# Redesigning a minibinder against a glycosyl transferase family 28 protein

The target is a glycosyl transferase family 28 C-terminal domain-containing protein from Candidatus Pacearchaeota archaeon.

Target sequence: MIFVTVGTHPEQFDRLIKRIDEIAPEINEKIIIQRGFTNYIPKNCESFDFSPSLDKYYREARIVITQSATSLIEFILRYKKPVITVPRQKRFNEHINDHQVEFALFMEEKTGVKAILDVKELTAELLMNYKKIALVKKDNLKKLQNYFIRLFKILGNNRK

Starting binder sequence: DERERFERRFLRAARKSGDPADLVIYVMKIVDDFLDESDDGRRRAGEEADEFAKRLFRELLRML

Co-folded model of the target and the binder:
Amino acid sequence: MIFVTVGTHPEQFDRLIKRIDEIAPEINEKIIIQRGFTNYIPKNCESFDFSPSLDKYYREARIVITQSATSLIEFILRYKKPVITVPRQKRFNEHINDHQVEFALFMEEKTGVKAILDVKELTAELLMNYKKIALVKKDNLKKLQNYFIRLFKILGNNRK
Amino acid sequence: DERERFERRFLRAARKSGDPADLVIYVMKIVDDFLDESDDGRRRAGEEADEFAKRLFRELLRML
């Protein structure tokens, strides 16, 4: 199964959903899309707006396509399956800033995750054949953990 | 103060941290939500709080 999520940001992300819907007839695999607040309803894919949890969809997925936010890092760290990230862009009115673009490109550099800015690059061939699994080293996660603990101890002490 | 609320969420997360992955995901969620709320309202968070959140975002990205 291919799972696509646009997240729960209030802005429309129909650019991604329409592209997946357009190529879906070429793909002989079930596609499920979380639309969030996006009004466009795909014609060739099963879809829903919101769920209390995406865990069952992530577990059933062979590949995930997701926006470039917390959902991306959660998927990489917990599910270790193929993922393609498509950042929301300010120029398309998908977000009020380009923080997702910055995050997507950095995650591509650090983890090898596939970042796609132009949805024309999402093809049936890509979705059927993409098998790379993004990696984050456990040592880096531990360094981040220690950094945050130290930082917040310093901030807590400086408030007195 | 928005910065103080942000910092309190981090302190609570640090006290509950066991798995490094869980803490990283939780911190990224707090930063992402904070930046979204700030930009959405533009005047809800002060300029100092926005710069702090952006610095943390860059530090997270740098250390991954």

Every structure and effect on binding described here is computed rather than measured.

## Design 1: A21L and L35A

In binder helix 2, Ala21 touches target Leu77, and Leu35 rests against target His99. Predicted binding is weaker, so the starting sequence remains the reference. The variant cannot be placed reliably, leaving it unclear whether the added bulk or the lost bulk is responsible.

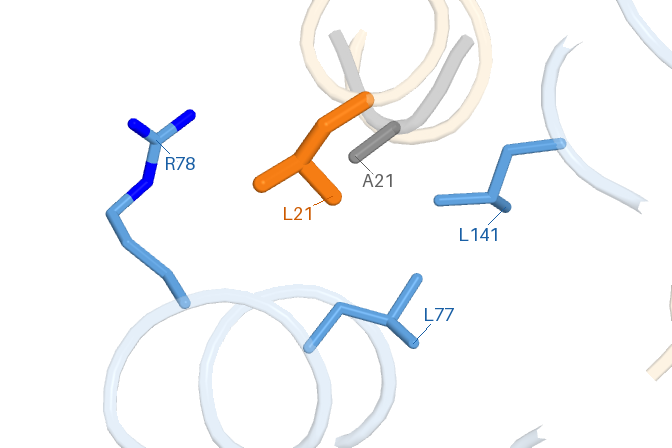
A21L near target Leu77, Arg78 and Leu141, with the old side chain gray, the new one orange and target residues blue. Each close-up shows one of several predicted models, with close polar atoms joined by dashes; a bond that most other predictions lack is treated as absent in the text.

## Design 2: F10P, L11A and F57S

Binder Phe10 and Leu11 in helix 1 meet target Phe152, with Phe10 also reaching Phe148, while Phe57 in helix 4 meets target Phe103. Predicted affinity decreases, and the changes are dropped. No dependable complex emerges, plausibly because three hydrophobic side chains shrink and proline strains the helix.

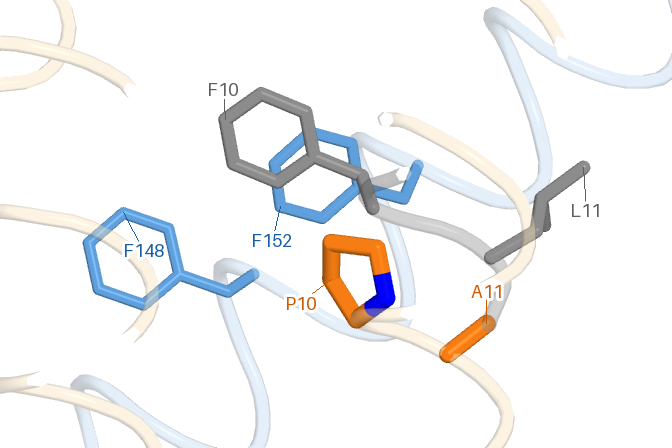
F10P and L11A beside target Phe148 and Phe152.

## Design 3: L60I and L61V

In helix 4, binder Leu60 contacts target Phe148, and Leu61 contacts target Phe103 and Phe106. Predicted affinity increases, making this the reference. Both positions keep their partners, Ile60 adds target Leu144, and binder Asp32 gains a hydrogen bond to target His99. The beta-branched side chains may fit this hydrophobic surface more closely.

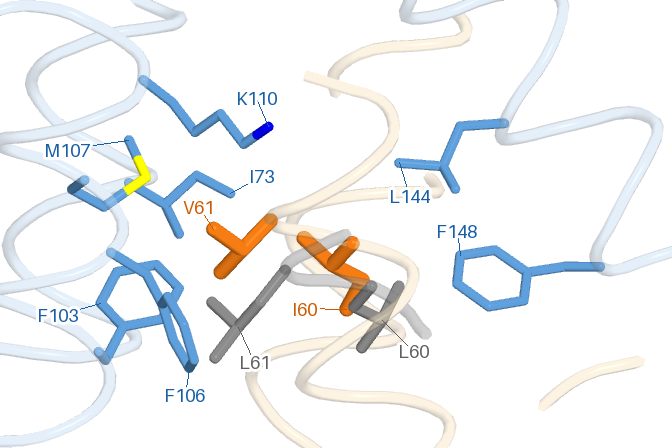
L60I and L61V among target Ile73, Phe103, Phe106, Met107, Leu144 and Phe148.

## Design 4: D19G and L56Y

Binder loop residue Asp19 grazes target Gln145, and Leu56 in helix 4 lies against target Phe148. Predicted binding is much weaker, and the reference stands. The binder's placement is uncertain, but tyrosine may crowd a nonpolar patch, or glycine may loosen the loop.

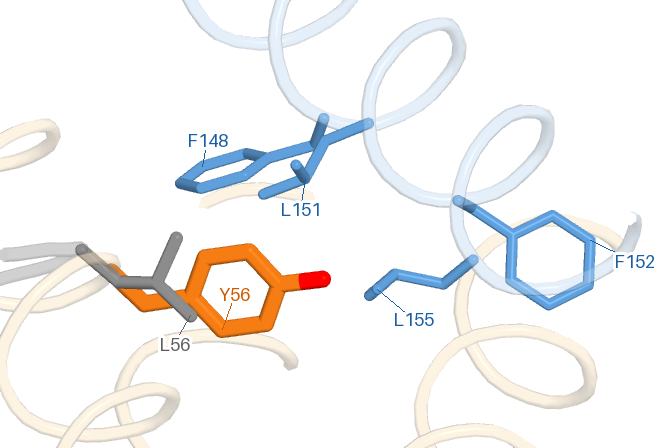
L56Y near target Phe148, Leu151, Phe152 and Leu155.

## Design 5: V24M and F52M

Binder Val24 in helix 2 touches target Leu144, while Phe52 in helix 4 touches target Phe152 and Leu155. Predicted binding is reduced, so neither change stays. With no trustworthy complex to inspect, one guess is that flexible methionines fit less well than the stiffer originals.

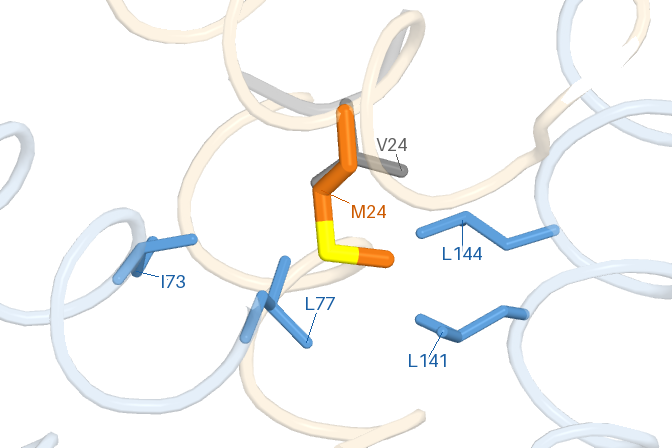
V24M near target Ile73, Leu77, Leu141 and Leu144.

## Design 6: M28S and K29S

In helix 2, binder Met28 spans target Ala69, Thr70, Ile73 and Phe103, and Lys29 leans on Thr70. Predicted affinity decreases, and the reference holds. Both serines form backbone hydrogen bonds with target Thr70, but these probably cannot replace methionine's broad nonpolar contact.

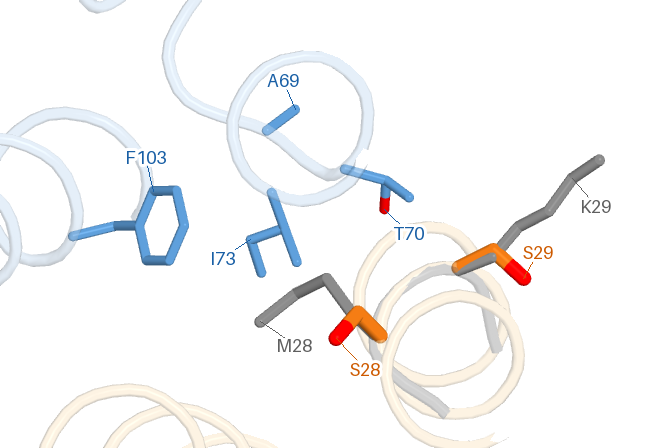
M28S and K29S beside target Ala69, Thr70, Ile73 and Phe103.

## Design 7: L11R and G18R

Binder Leu11 sits against target Phe152, and loop residue Gly18 skims target Gln145. With two arginines, predicted binding is stronger, and this becomes the reference. Arg11 only brushes target Phe152 and Gly156, and Arg18 still hardly reaches Gln145. Binder Glu7 regains contact with target Leu155, while Met28 loses target Thr70. These contacts do not clearly explain the gain.

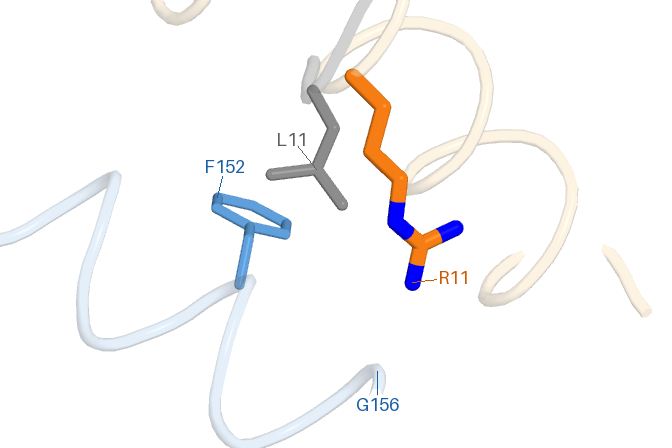
L11R near target Phe152 and Gly156.

## Design 8: P20A, D39R and K54S

Binder Pro20 begins helix 2 against target Leu141, Lys142 and Gln145. Loop residue Asp39 and helix 4 residue Lys54 have no lasting target partner. Predicted binding is reduced, and the changes are discarded.

Arg39 reaches target His95 and Ile96, but Ala20 loses target Lys142, and binder Asp32, Leu35 and Asp36 lose hydrogen bonds to the target. Those losses may outweigh the new loop contacts.

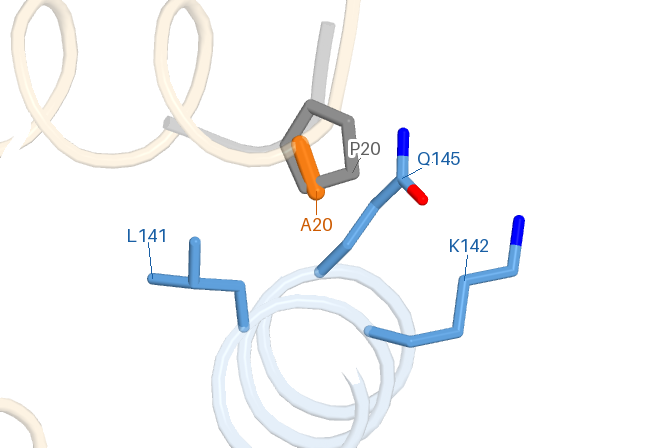
P20A beside target Leu141, Lys142 and Gln145.

## Design 9: S38P and I60K

Binder loop residue Ser38 lightly touches target Ile96, and Ile60 rests on target Phe148. Predicted affinity decreases sharply, leaving the reference in place. No reliable arrangement is found. Burying lysine's charge in a hydrophobic patch is a likely cost, though proline may also distort the loop.

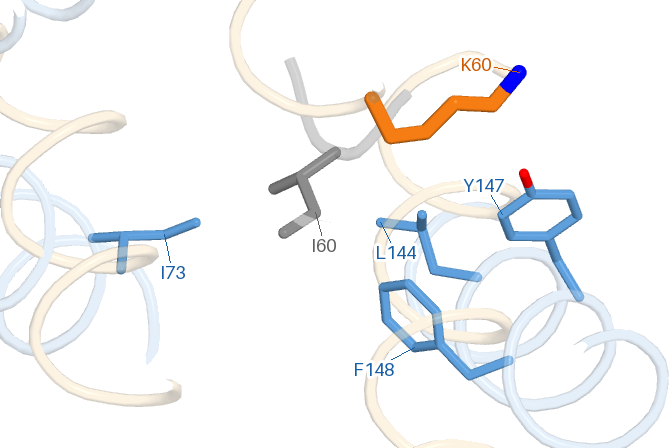
I60K, overlaid on the reference pose, near target Ile73, Leu144, Tyr147 and Phe148.

## Design 10: S38D and F57N

Binder Ser38 grazes target Ile96, while Phe57 covers target Glu102, Phe103 and Phe106. The pair gives weaker predicted binding and is dropped. Asp38 finds no consistent partner, and Asn57 keeps only Phe103, suggesting that a small amide cannot stand in for the ring.

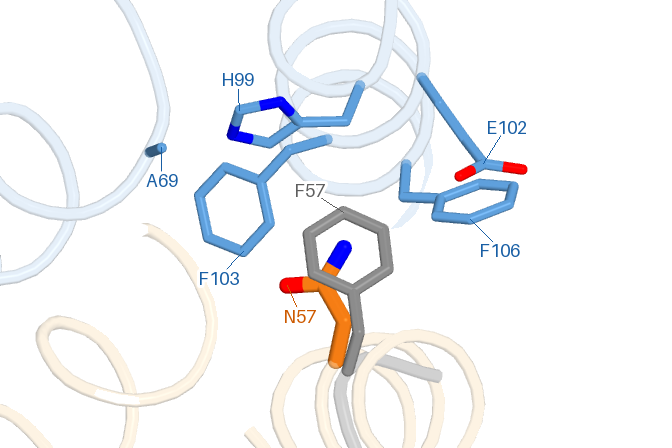
F57N near target Ala69, His99, Glu102, Phe103 and Phe106.

## Design 11: P20V and E37L

At opposite ends of helix 2, binder Pro20 meets target Leu141, Lys142 and Gln145, and Glu37 brushes target Ile96. Predicted affinity decreases, so the reference stays. Val20 retains only Gln145, Leu37 adds nothing, and binder Leu23 and Ile25 lose contacts. As with P20A, removing proline may unseat the start of the helix.

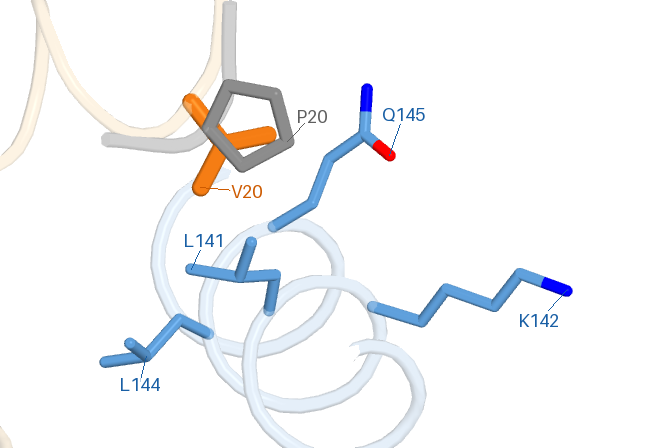
P20V beside target Leu141, Lys142, Leu144 and Gln145.

## Design 12: K29Y, D32R and L64H

Binder Lys29 touches target Thr70, and Asp32 hydrogen-bonds to target Thr70 and His99. The binder's terminal Leu64 nestles among target Ile73, Met107, Val136 and Leu144. Predicted binding is greatly reduced, and nothing is kept. The complex is too uncertain to read, but arginine's side chain cannot accept hydrogen bonds as aspartate's does, and histidine may suit the nonpolar site poorly.

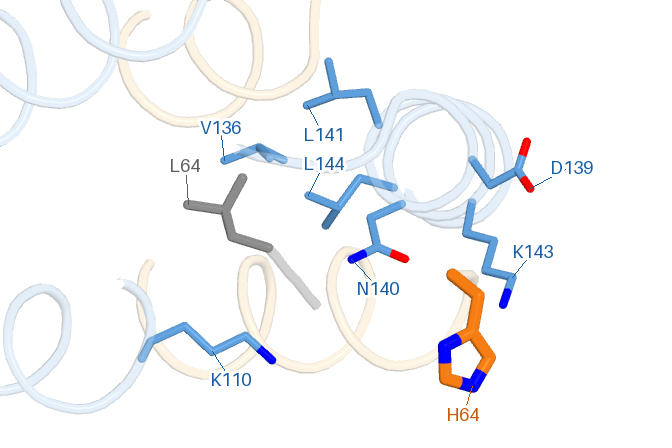
L64H, overlaid on the reference pose, near target Lys110, Val136, Asn140 and Leu144.

## Design 13: K29P and F52E

Binder Lys29 contacts target Thr70, and Phe52 lies against target Leu151 and Leu155. Predicted binding is far weaker, and both changes are discarded. The binder finds no convincing position. Proline could kink helix 2, while glutamate would set a charge against leucines.

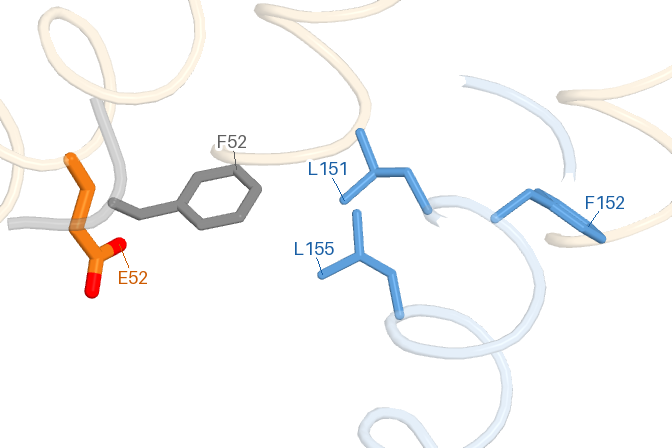
F52E near target Leu151, Phe152 and Leu155.

## Design 14: K29Q, D32E and M63N

Binder Lys29 and Asp32 share target Thr70, with Asp32 also bonding to His99. Met63 in helix 4 lies along target Lys143, Leu144 and Tyr147. Predicted binding is improved, and all three changes enter the reference.

Gln29 keeps Thr70, while Asn63 gives up Lys143 and Tyr147. Glu32 preserves aspartate's hydrogen bonds, adds one to the backbone of target Ala69, and touches target Phe103. Its longer reach is a plausible contributor, though it is not tested alone.

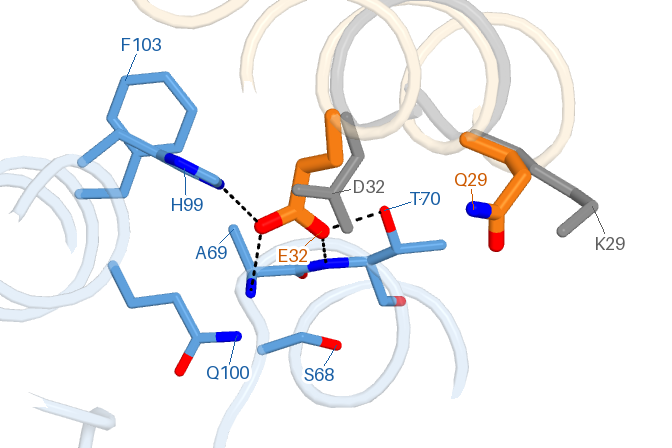
D32E and K29Q near target Ala69, Thr70, His99 and Phe103.

## Design 15: R55I and F57H

In helix 4, binder Arg55 has no persistent target contact, whereas Phe57 engages target Ala69, Phe103, Phe106 and Met107. Predicted affinity decreases steeply, and the reference holds. Ile55 remains unengaged, His57 keeps only Phe103, and binder Glu32 loses its hydrogen bond to target His99. The smaller, more polar ring probably fills this site poorly.

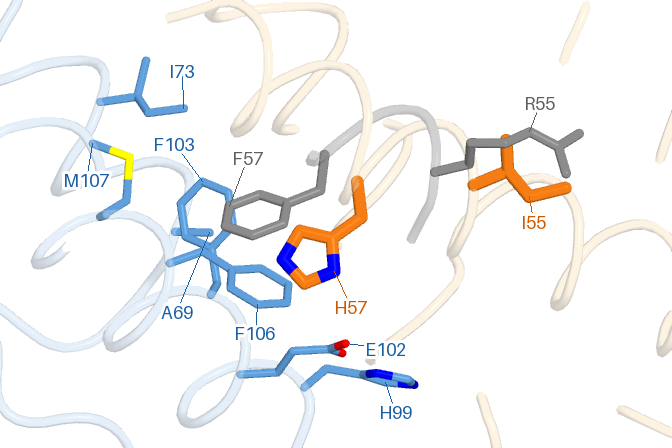
F57H and R55I with target Ala69, His99, Phe103, Phe106 and Met107.

## Design 16: F10L and K54S

Binder Phe10 contacts target Phe148 and Phe152, while Lys54 touches target Phe103 and forms a salt bridge with target Glu102. Predicted affinity increases, giving a new reference.

Leu10 meets target Phe152 and Leu155, binder Arg11 hydrogen-bonds to the Leu155 backbone, and binder Ala14 gains target Ile149. Ser54 gives up the salt bridge. Helix 1 may settle more favorably with leucine, although the two changes cannot be separated.

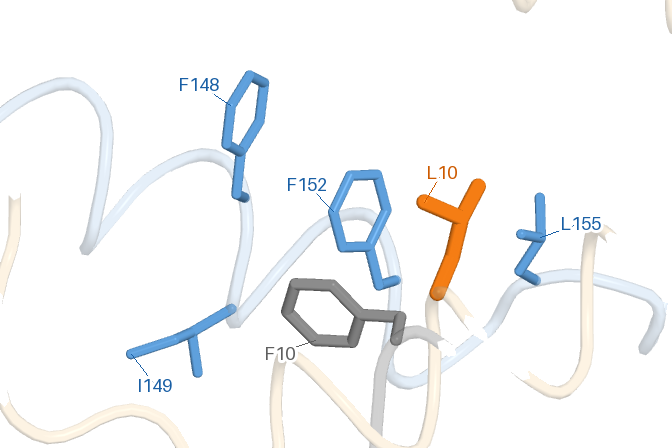
F10L beside target Phe148, Ile149, Phe152 and Leu155.

## Design 17: L10V, A21P and F57L

Binder Leu10 touches target Phe152 and Leu155, Ala21 touches target Leu77, and Phe57 spans target Ala69, Phe103, Phe106 and Met107. Predicted binding is much weaker, so the changes are dropped. Pro21 adds target Leu141, but Val10 loses Leu155 and Leu57 has no stable partner. Hydrophobicity alone seems insufficient at position 57.

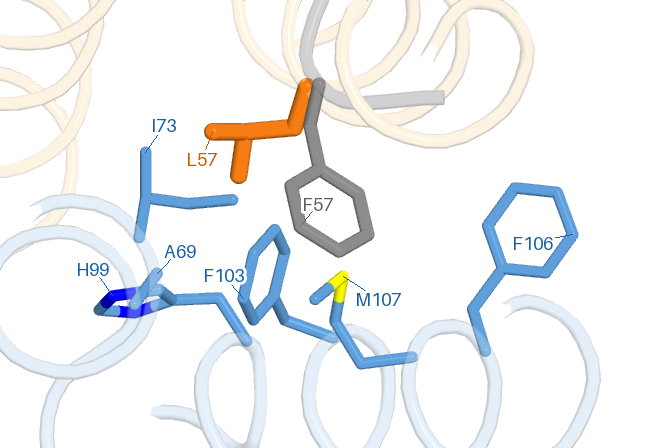
F57L near target Ala69, Ile73, Phe103, Phe106 and Met107.

## The best design and what the predictions favor

Design 16 is the best overall, with far stronger predicted binding than the start. It carries F10L, L11R, G18R, K29Q, D32E, K54S, L60I, L61V and M63N.

Final sequence: DERERFERRLRRAARKSRDPADLVIYVMQIVEDFLDESDDGRRRAGEEADEFASRLFREIVRNL

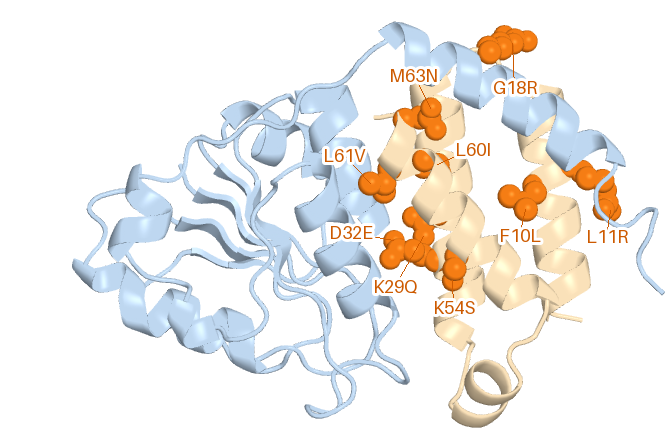
The final complex, with the target pale blue, the binder pale orange and side chains that differ from the start as orange spheres.

Every design combines changes, so preferences at single positions are inferences. The predictions favor a hydrophobic center, with binder Met28, Phe57 and Val61 covering the target surface formed by Ala69, Ile73, Phe103, Phe106 and Met107. Phenylalanine at 57 has the most consistent support, since designs with serine, asparagine, histidine or leucine there all lose predicted affinity.

Along the target helix from Leu141 to Leu155, the favored binder residues are also nonpolar: Pro20, Ile60, Phe52 and Leu10. At the polar edge, the predictions favor a long carboxylate at binder position 32, accepting hydrogen bonds from target Ala69 and Thr70.

They argue against charges at binder positions 52 and 60, prolines within helices, replacing Pro20, and trading broad nonpolar contacts for small polar side chains.